Side-chain changes in a nanobody against an X8 domain-containing protein

The target is an X8 domain-containing protein from the plant family Asteraceae, and the sequence used may be a single domain of it.

Target sequence: MESRSLSLCFFSFLIVCSIYVEGKEWCVAQTHVSEERLIQFMNDKCLYIDCRPITWGGSCYEPNTVQNHASYAIDLNFRVNGECDPSFATIAVTDPSFRSCVYP

Starting nanobody (VHH) sequence: QVQLQESGGGLVQPGGSLRLSCAASGFTSNKYTLSWVRQAPGEGREWVSSIMLRIDLPFYAKSVKGRFTIARDNVKNTLYLLMDSLKSDDTAVYYCAKLKSSPSDDYDSWGQGTQVTVSS

In silico complex, binder last:
Amino acid sequence: MESRSLSLCFFSFLIVCSIYVEGKEWCVAQTHVSEERLIQFMNDKCLYIDCRPITWGGSCYEPNTVQNHASYAIDLNFRVNGECDPSFATIAVTDPSFRSCVYP
Amino acid sequence: QVQLQESGGGLVQPGGSLRLSCAASGFTSNKYTLSWVRQAPGEGREWVSSIMLRIDLPFYAKSVKGRFTIARDNVKNTLYLLMDSLKSDDTAVYYCAKLKSSPSDDYDSWGQGTQVTVSS
């Protein structure tokens, strides 16, 4: 979701200045997509993006589920290639990072 | 061309165990995902387990998680499915298949299948 630009004029003896802030977005896996679809995504993209964080011992390995691993890989692909395919993914405006797992 | 051949099926009692093997040949790289897919009589095919070979990352269907283990032996070029705590619902022909990397297709190579029968 993209923030809209907003400008406010000087107001009374108080300066009220609304700063336009363009929020960071992430791309994450949808919750109702088949495991095979998400595995196909990872198989294709992990040839070209660094999926080591979702492998054993990686910071994003736990919980060990297709949903969790694919969601990280989807966001990494979004960051590297700008892709967020609505057929299996969606834009998030809140940082989806958790514990040791940092979404780029 | 990757060729896949399953073995190790058989008749087993409920609660028993089996190890299926998938002999794989024709590999030019390890950039594949290999899967176990099963089909019970009169049913559609059901995904069971996959492993992304390059990064050694296994996945399991909810119905088999905790009971089945996918493993590989890189020296023998063999994929295994270790099946524990077998139930009558696990009765099916089990196929080893190679996941295709195209958006339009799921698998591009299949073995002939091996029958697993769980009955008392």

The site centres on a helical stretch of the target that includes E35, E36, R37, I39, Q40, M42, N43, C46 and L47. It also takes in helical residues I54, V66 and H69 and loop residues S34, T55, Y61, N64 and T65. Numbering runs sequentially along each chain, without an antibody scheme. All structures and binding outcomes here come from computation, and none is measured. Each trial modifies the current lead, initially the starting design, and is compared with it.

The first trial makes T33Q/L57H. Binder T33, in CDR1, lies against target N43 and hydrogen bonds to it through both backbone and side chain, while L57, in CDR2, rests on target I54. Should the binder carry both changes, its predicted affinity falls sharply, so the starting design stays. The variant has no reliable bound structure, and the loss cannot be assigned to either change.

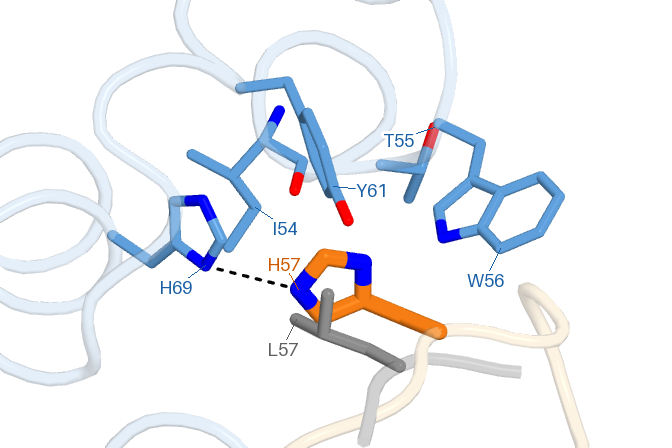
L57H is shown near target I54, T55, Y61 and H69, with the old side chain in gray, the new one in orange and target residues in blue. Dashes in these pictures mark polar contacts in a single prediction; some don't hold up in repeat predictions, and the text doesn't count them.

Trial 2 makes K31V/D105T. Binder K31, in CDR1, touches target L47, and D105, in CDR3, forms a backbone hydrogen bond to target Q40. The net result is much poorer predicted binding, and the pair is set aside. The variant cannot be placed on the target with confidence. Both changes trade a charged side chain for a β-branched one, but their effects are not separated.

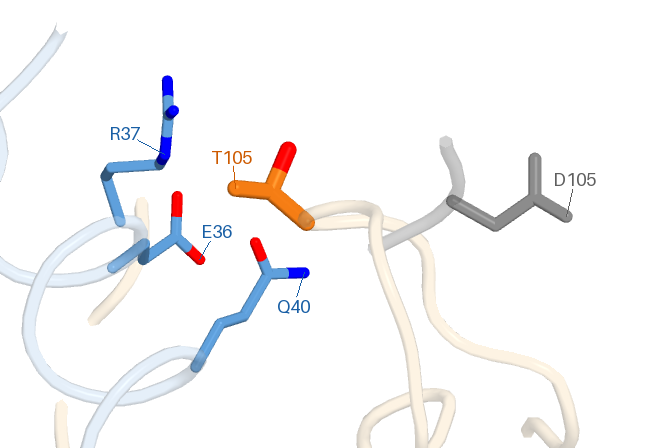
D105T is shown near target E36, R37 and Q40, with the variant laid onto the earlier design's pose.

Trial 3 makes R54V/I55T in CDR2. Binder R54 hydrogen bonds to the backbone of target C46 and lies along L47, while binder I55 touches target T55. With these changes swapped in, the design is predicted to be a far weaker binder and is not kept. Its position on the target is uncertain. Valine cannot supply arginine's side-chain hydrogen bond, though either change could be responsible.

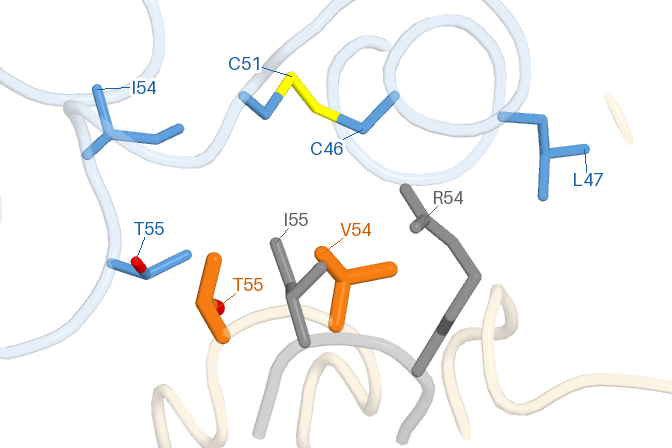
R54V/I55T is shown with target C46, L47, I54 and T55.

Trial 4 makes M52V, at a CDR2 position that sits against target M42 and N43. If this change is made, the binder is expected to bind much worse, so methionine stays. No dependable complex emerges. Valine may simply be too short to reach the helix surface that methionine covers.

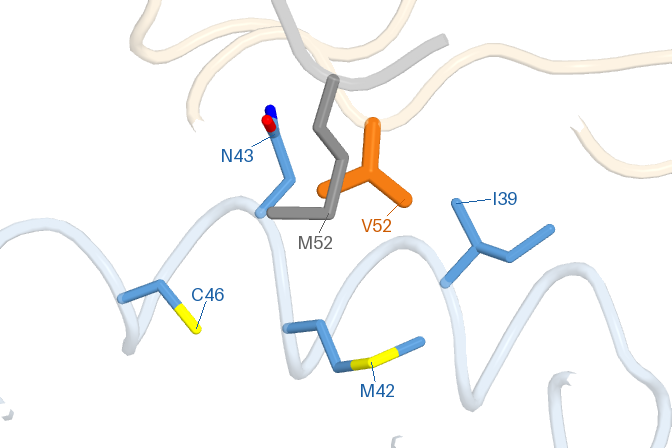
M52V is shown with target I39, M42, N43 and C46.

Trial 5 makes T33S, altering the threonine that hydrogen bonds to target N43. The variant is dropped, as it is predicted to bind far worse. Its contacts cannot be read reliably. Serine keeps threonine's hydroxyl and lacks its methyl group, which suggests that the nonpolar branch matters here and that the hydroxyl alone is insufficient.

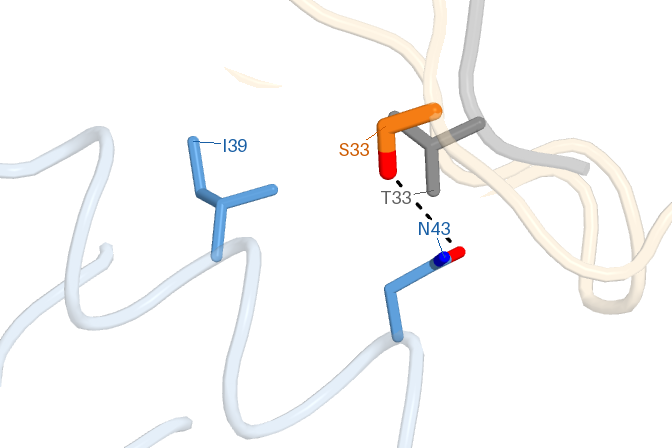
T33S is shown with target I39 and N43.

Trial 6 makes N30D/M52I. Binder N30, in CDR1, has no consistent target contact, and M52 meets target M42 and N43. Following these changes, the binder is predicted to bind about as strongly as before, and the current lead is retained. D30 likewise finds no steady partner. I52 keeps methionine's contacts and adds target I39, while binder I55 gains target C46 and binder L99 loses target Q40. Isoleucine, one carbon larger than valine, appears big enough to stand in for methionine, at least alongside D30.

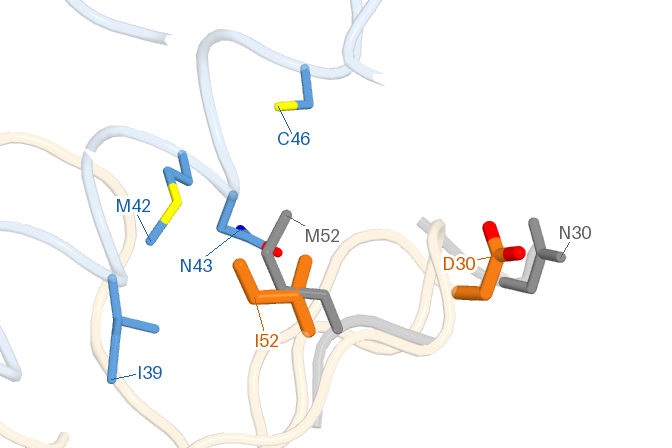
N30D/M52I is shown with target I39, M42, N43 and C46.

Trial 7 makes T33V, again at the threonine facing target N43. Should the binder carry this change, its predicted affinity rises greatly, and the variant becomes the current lead. V33 gives up the hydrogen bonds to N43 but nestles against both that residue and target I39, while binder L99 loses its contact with I39. Valine has threonine's shape with a methyl in place of the hydroxyl. Taken with the serine result, this suggests that compact nonpolar packing is worth more here than hydrogen bonding, perhaps because a buried hydroxyl must first shed its water.

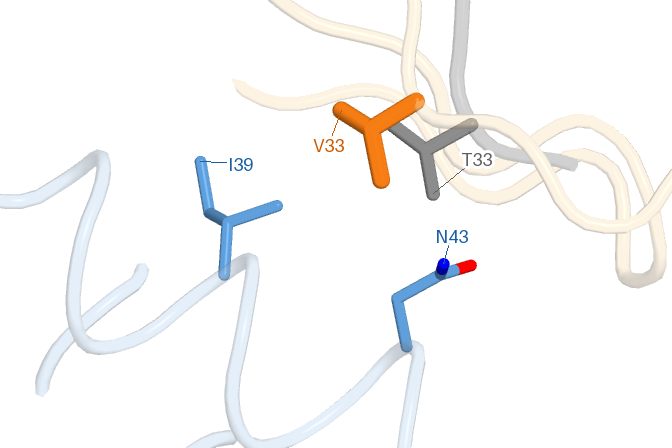
T33V is shown with target I39 and N43.

Trial 8 makes L53I/S102G. Binder L53, in CDR2, makes no regular contact with the target, and S102, in CDR3, has a backbone hydrogen bond to target Q40. The overall effect is improved predicted binding, and both changes join V33 in the current lead. I53 also lacks a steady contact, whereas G102 forms backbone hydrogen bonds to target Q40 and D44, and binder L99 regains target I39. Glycine's flexibility may let the loop settle closer to the helix, although this trial cannot apportion the gain.

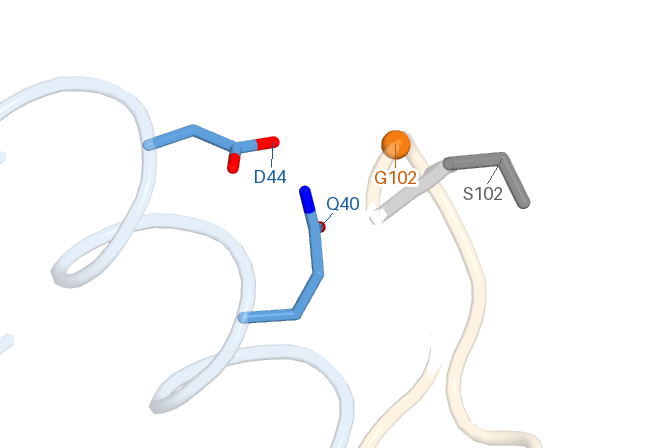
S102G is shown with target Q40 and D44.

Trial 9 makes P103A in CDR3, where the proline only grazes target R37 and Q40. With alanine swapped in, the design ends up a weaker binder in the prediction, so proline stays. A103 retains only a faint contact with R37. So small a difference in contacts hardly explains the result, and proline's ring may instead help hold the loop in shape.

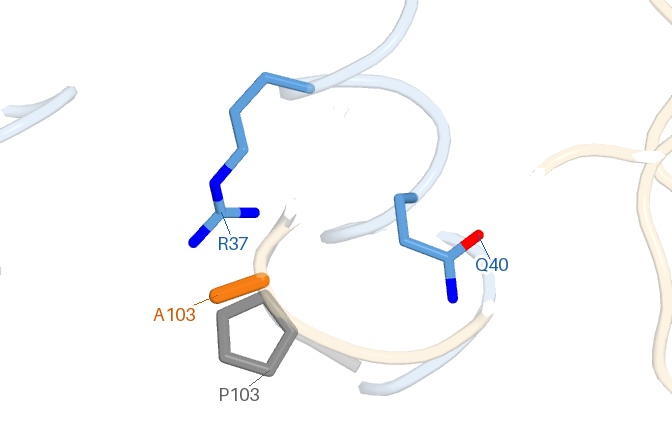
P103A is shown with target R37 and Q40.

Trial 10 makes Y32K in CDR1, where the tyrosine has marginal contact with target N43. If this change is made, the binder is expected to bind worse, and it is not carried forward. K32 brushes N43 in the same way, so the contacts do not account for the loss. One possibility is that the aromatic ring supports the binder's own loops.

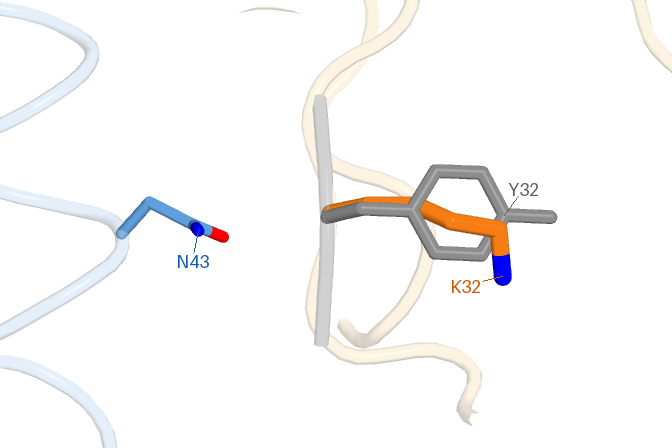
Y32K is shown with target N43.

Trial 11 makes M52Y, replacing the methionine that lies on target M42 and N43. This variant is rejected, with far worse predicted binding and no trustworthy placement on the target. Given the valine and isoleucine results, the position seems to suit a medium-sized nonpolar side chain, and a rigid tyrosine ring is probably too bulky.

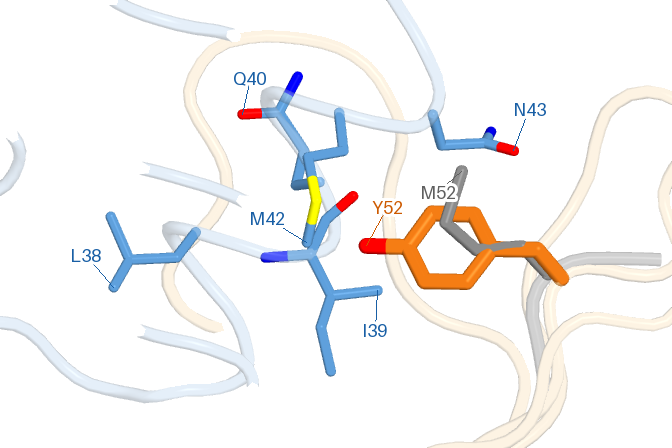
M52Y is shown near target I39, M42 and N43, with the variant laid onto the earlier design's pose.

Trial 12 makes D105K. In the current lead, binder D105 hydrogen bonds to target S34 and sits against E36 and R37. Following this change, the binder is predicted to bind much more weakly, so aspartate stays. K105 keeps only the R37 contact. The likely costs are the lost hydrogen bond and a positive charge placed beside an arginine near the start of a helix, where negative side chains tend to be favored.

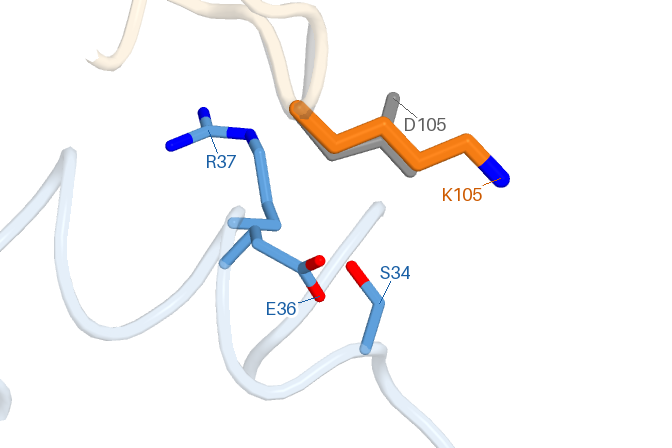
D105K is shown with target S34, E36 and R37.

Trial 13 makes R54F/Y107N. Binder R54 engages the target's C46 backbone and L47, while Y107, in CDR3, leans on target E36 and hydrogen bonds to it. Should the binder carry this pair, its computed affinity drops steeply, and neither change is kept. The bound arrangement is uncertain. Phenylalanine has no side-chain hydrogen bond donor and asparagine is much shorter than tyrosine, so anchors at both ends of the helix may be lost together.

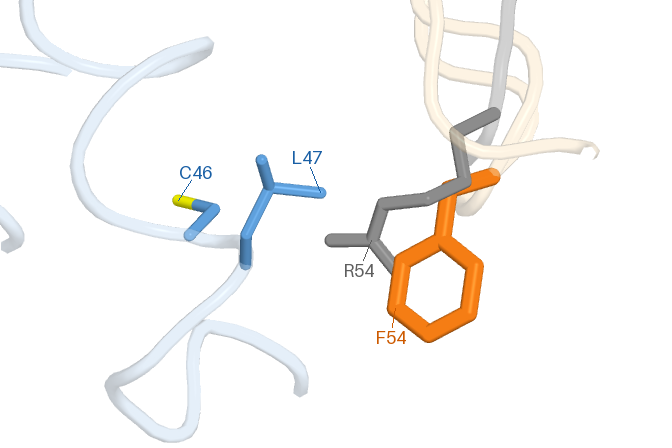
R54F is shown with target C46 and L47.

Trial 14 makes L57I. In the current lead, this leucine touches target Y61 and H69. The result is much poorer predicted binding, and leucine is retained. I57 contacts target T55 in place of those rings. Because the side chains are isomers, shape is the probable cause, with branching next to the backbone steering the side chain toward a different patch.

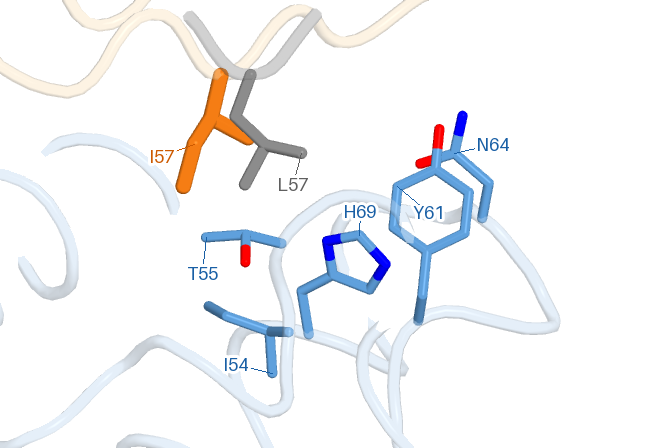
L57I is shown with target I54, T55, Y61 and H69.

Trial 15 makes K100T/G102Y in CDR3. Binder K100 skims target Q40, and G102 has backbone hydrogen bonds to target Q40 and D44. With both swapped in, the design is predicted to be a weaker binder and is set aside. T100 hydrogen bonds to Q40 through backbone and side chain, Y102 lies on target Q40, F41 and D44, and binder S104 gains a backbone hydrogen bond to Q40. However, glycine's hydrogen bonds disappear, binder L99 leaves target I39, and binder D105 loses target S34 and E36. The loop appears to rearrange, gaining contacts at the expense of more useful ones.

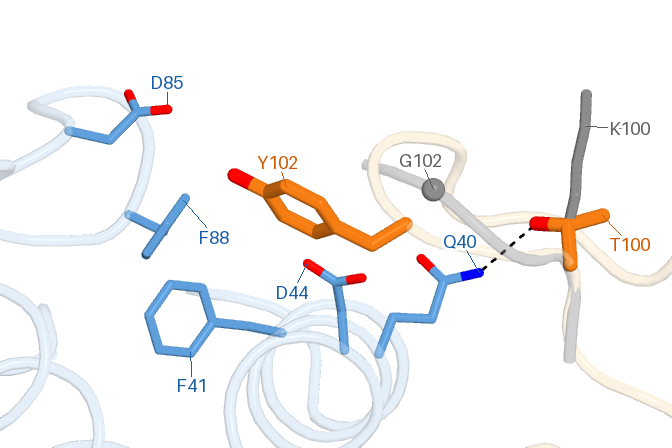
K100T/G102Y is shown with target Q40, F41 and D44.

Trial 16 makes R54L, at the arginine that reaches target C46 and L47. If this change is made, predicted binding is worse, so arginine stays. L54 still rests on L47 but has no hydrogen bond to the C46 backbone, which points to that bond as a useful contribution. The loss is smaller than with valine or phenylalanine here, though each of those came with a second change.

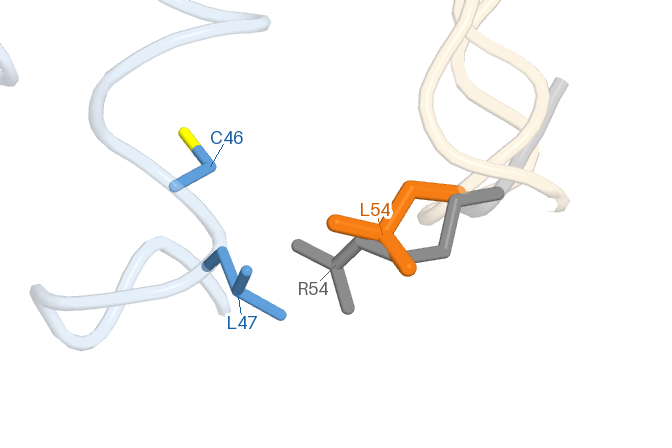
R54L is shown with target C46 and L47.

Trial 17 makes G102S, restoring the starting residue where glycine hydrogen bonds to target Q40 and D44. The variant is dropped, since it is predicted to bind worse. S102 has only a glancing contact with Q40, and a backbone hydrogen bond to that residue forms from binder S101 instead. Because binder I53 is unchanged, this isolates a benefit of glycine. With tyrosine also faring worse in its pairing, the loop seems to fit best without a side chain here.

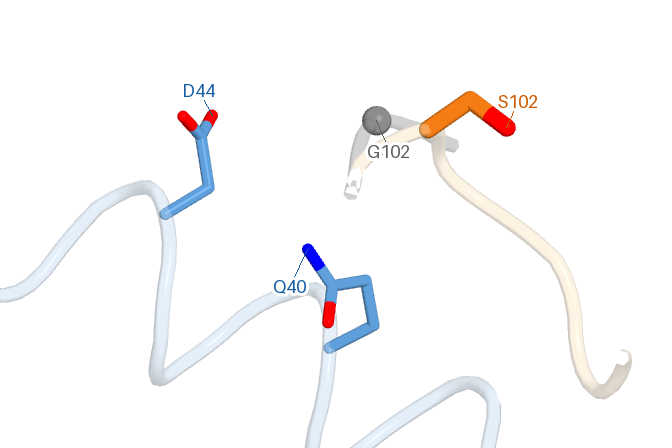
G102S is shown with target Q40 and D44.

Trial 18 makes F59W in CDR2, where the phenylalanine sits among target I39, M42, T65, V66 and H69. Following this change, the binder is predicted to bind more strongly, and the variant becomes the current lead. W59 keeps all of those contacts and adds a hydrogen bond to H69. The larger indole probably fills this mostly nonpolar patch more completely while offering an NH group to the histidine.

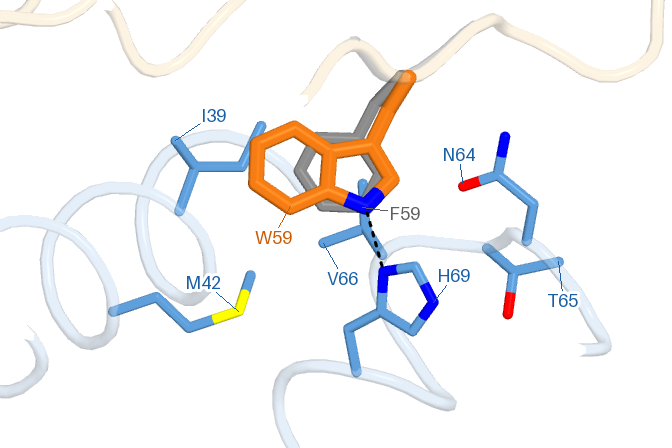
F59W is shown with target I39, M42, T65, V66 and H69.

The best-ranked design of the series carries T33V/L53I/F59W/S102G. It is predicted to bind far better than the starting design, and its interface is modelled with confidence.

Final sequence: QVQLQESGGGLVQPGGSLRLSCAASGFTSNKYVLSWVRQAPGEGREWVSSIMIRIDLPWYAKSVKGRFTIARDNVKNTLYLLMDSLKSDDTAVYYCAKLKSGPSDDYDSWGQGTQVTVSS

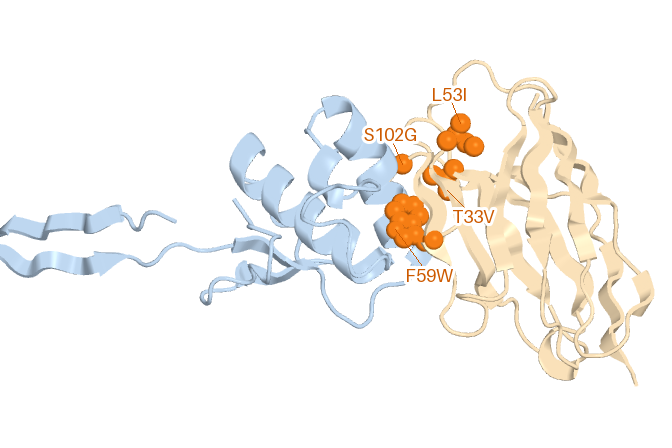
The whole final complex is shown with the target in pale blue, the binder in pale orange and the side chains that differ from the start as orange spheres.

The predictions favor a binder that covers target I39, M42 and N43 and the adjoining patch around H69 with closely fitted, largely nonpolar side chains. On the binder, that means valine at 33, methionine or possibly isoleucine at 52, leucine at 57 and tryptophan at 59. Binder W47 and L99 add packing around target I39, and framework K65 hydrogen bonds to the backbone of target N64, though none of these three is varied.

Around this core, the predictions favor polar anchors along the helix: binder R54 for the backbone of target C46, D105 for target S34 and R37, and G102 for a backbone hydrogen bond to target Q40. Binder K31 and Y107 meet target L47 and E36 respectively but are changed only in pairs, and the contribution of I53 is likewise unresolved. The changes to avoid on the binder are serine at 33, a small or bulky aromatic residue at 52, β-branching at 57, a positive charge at 105 and added bulk at 102. Binder Y32 and P103 also appear worth keeping, despite their slight contact with the target.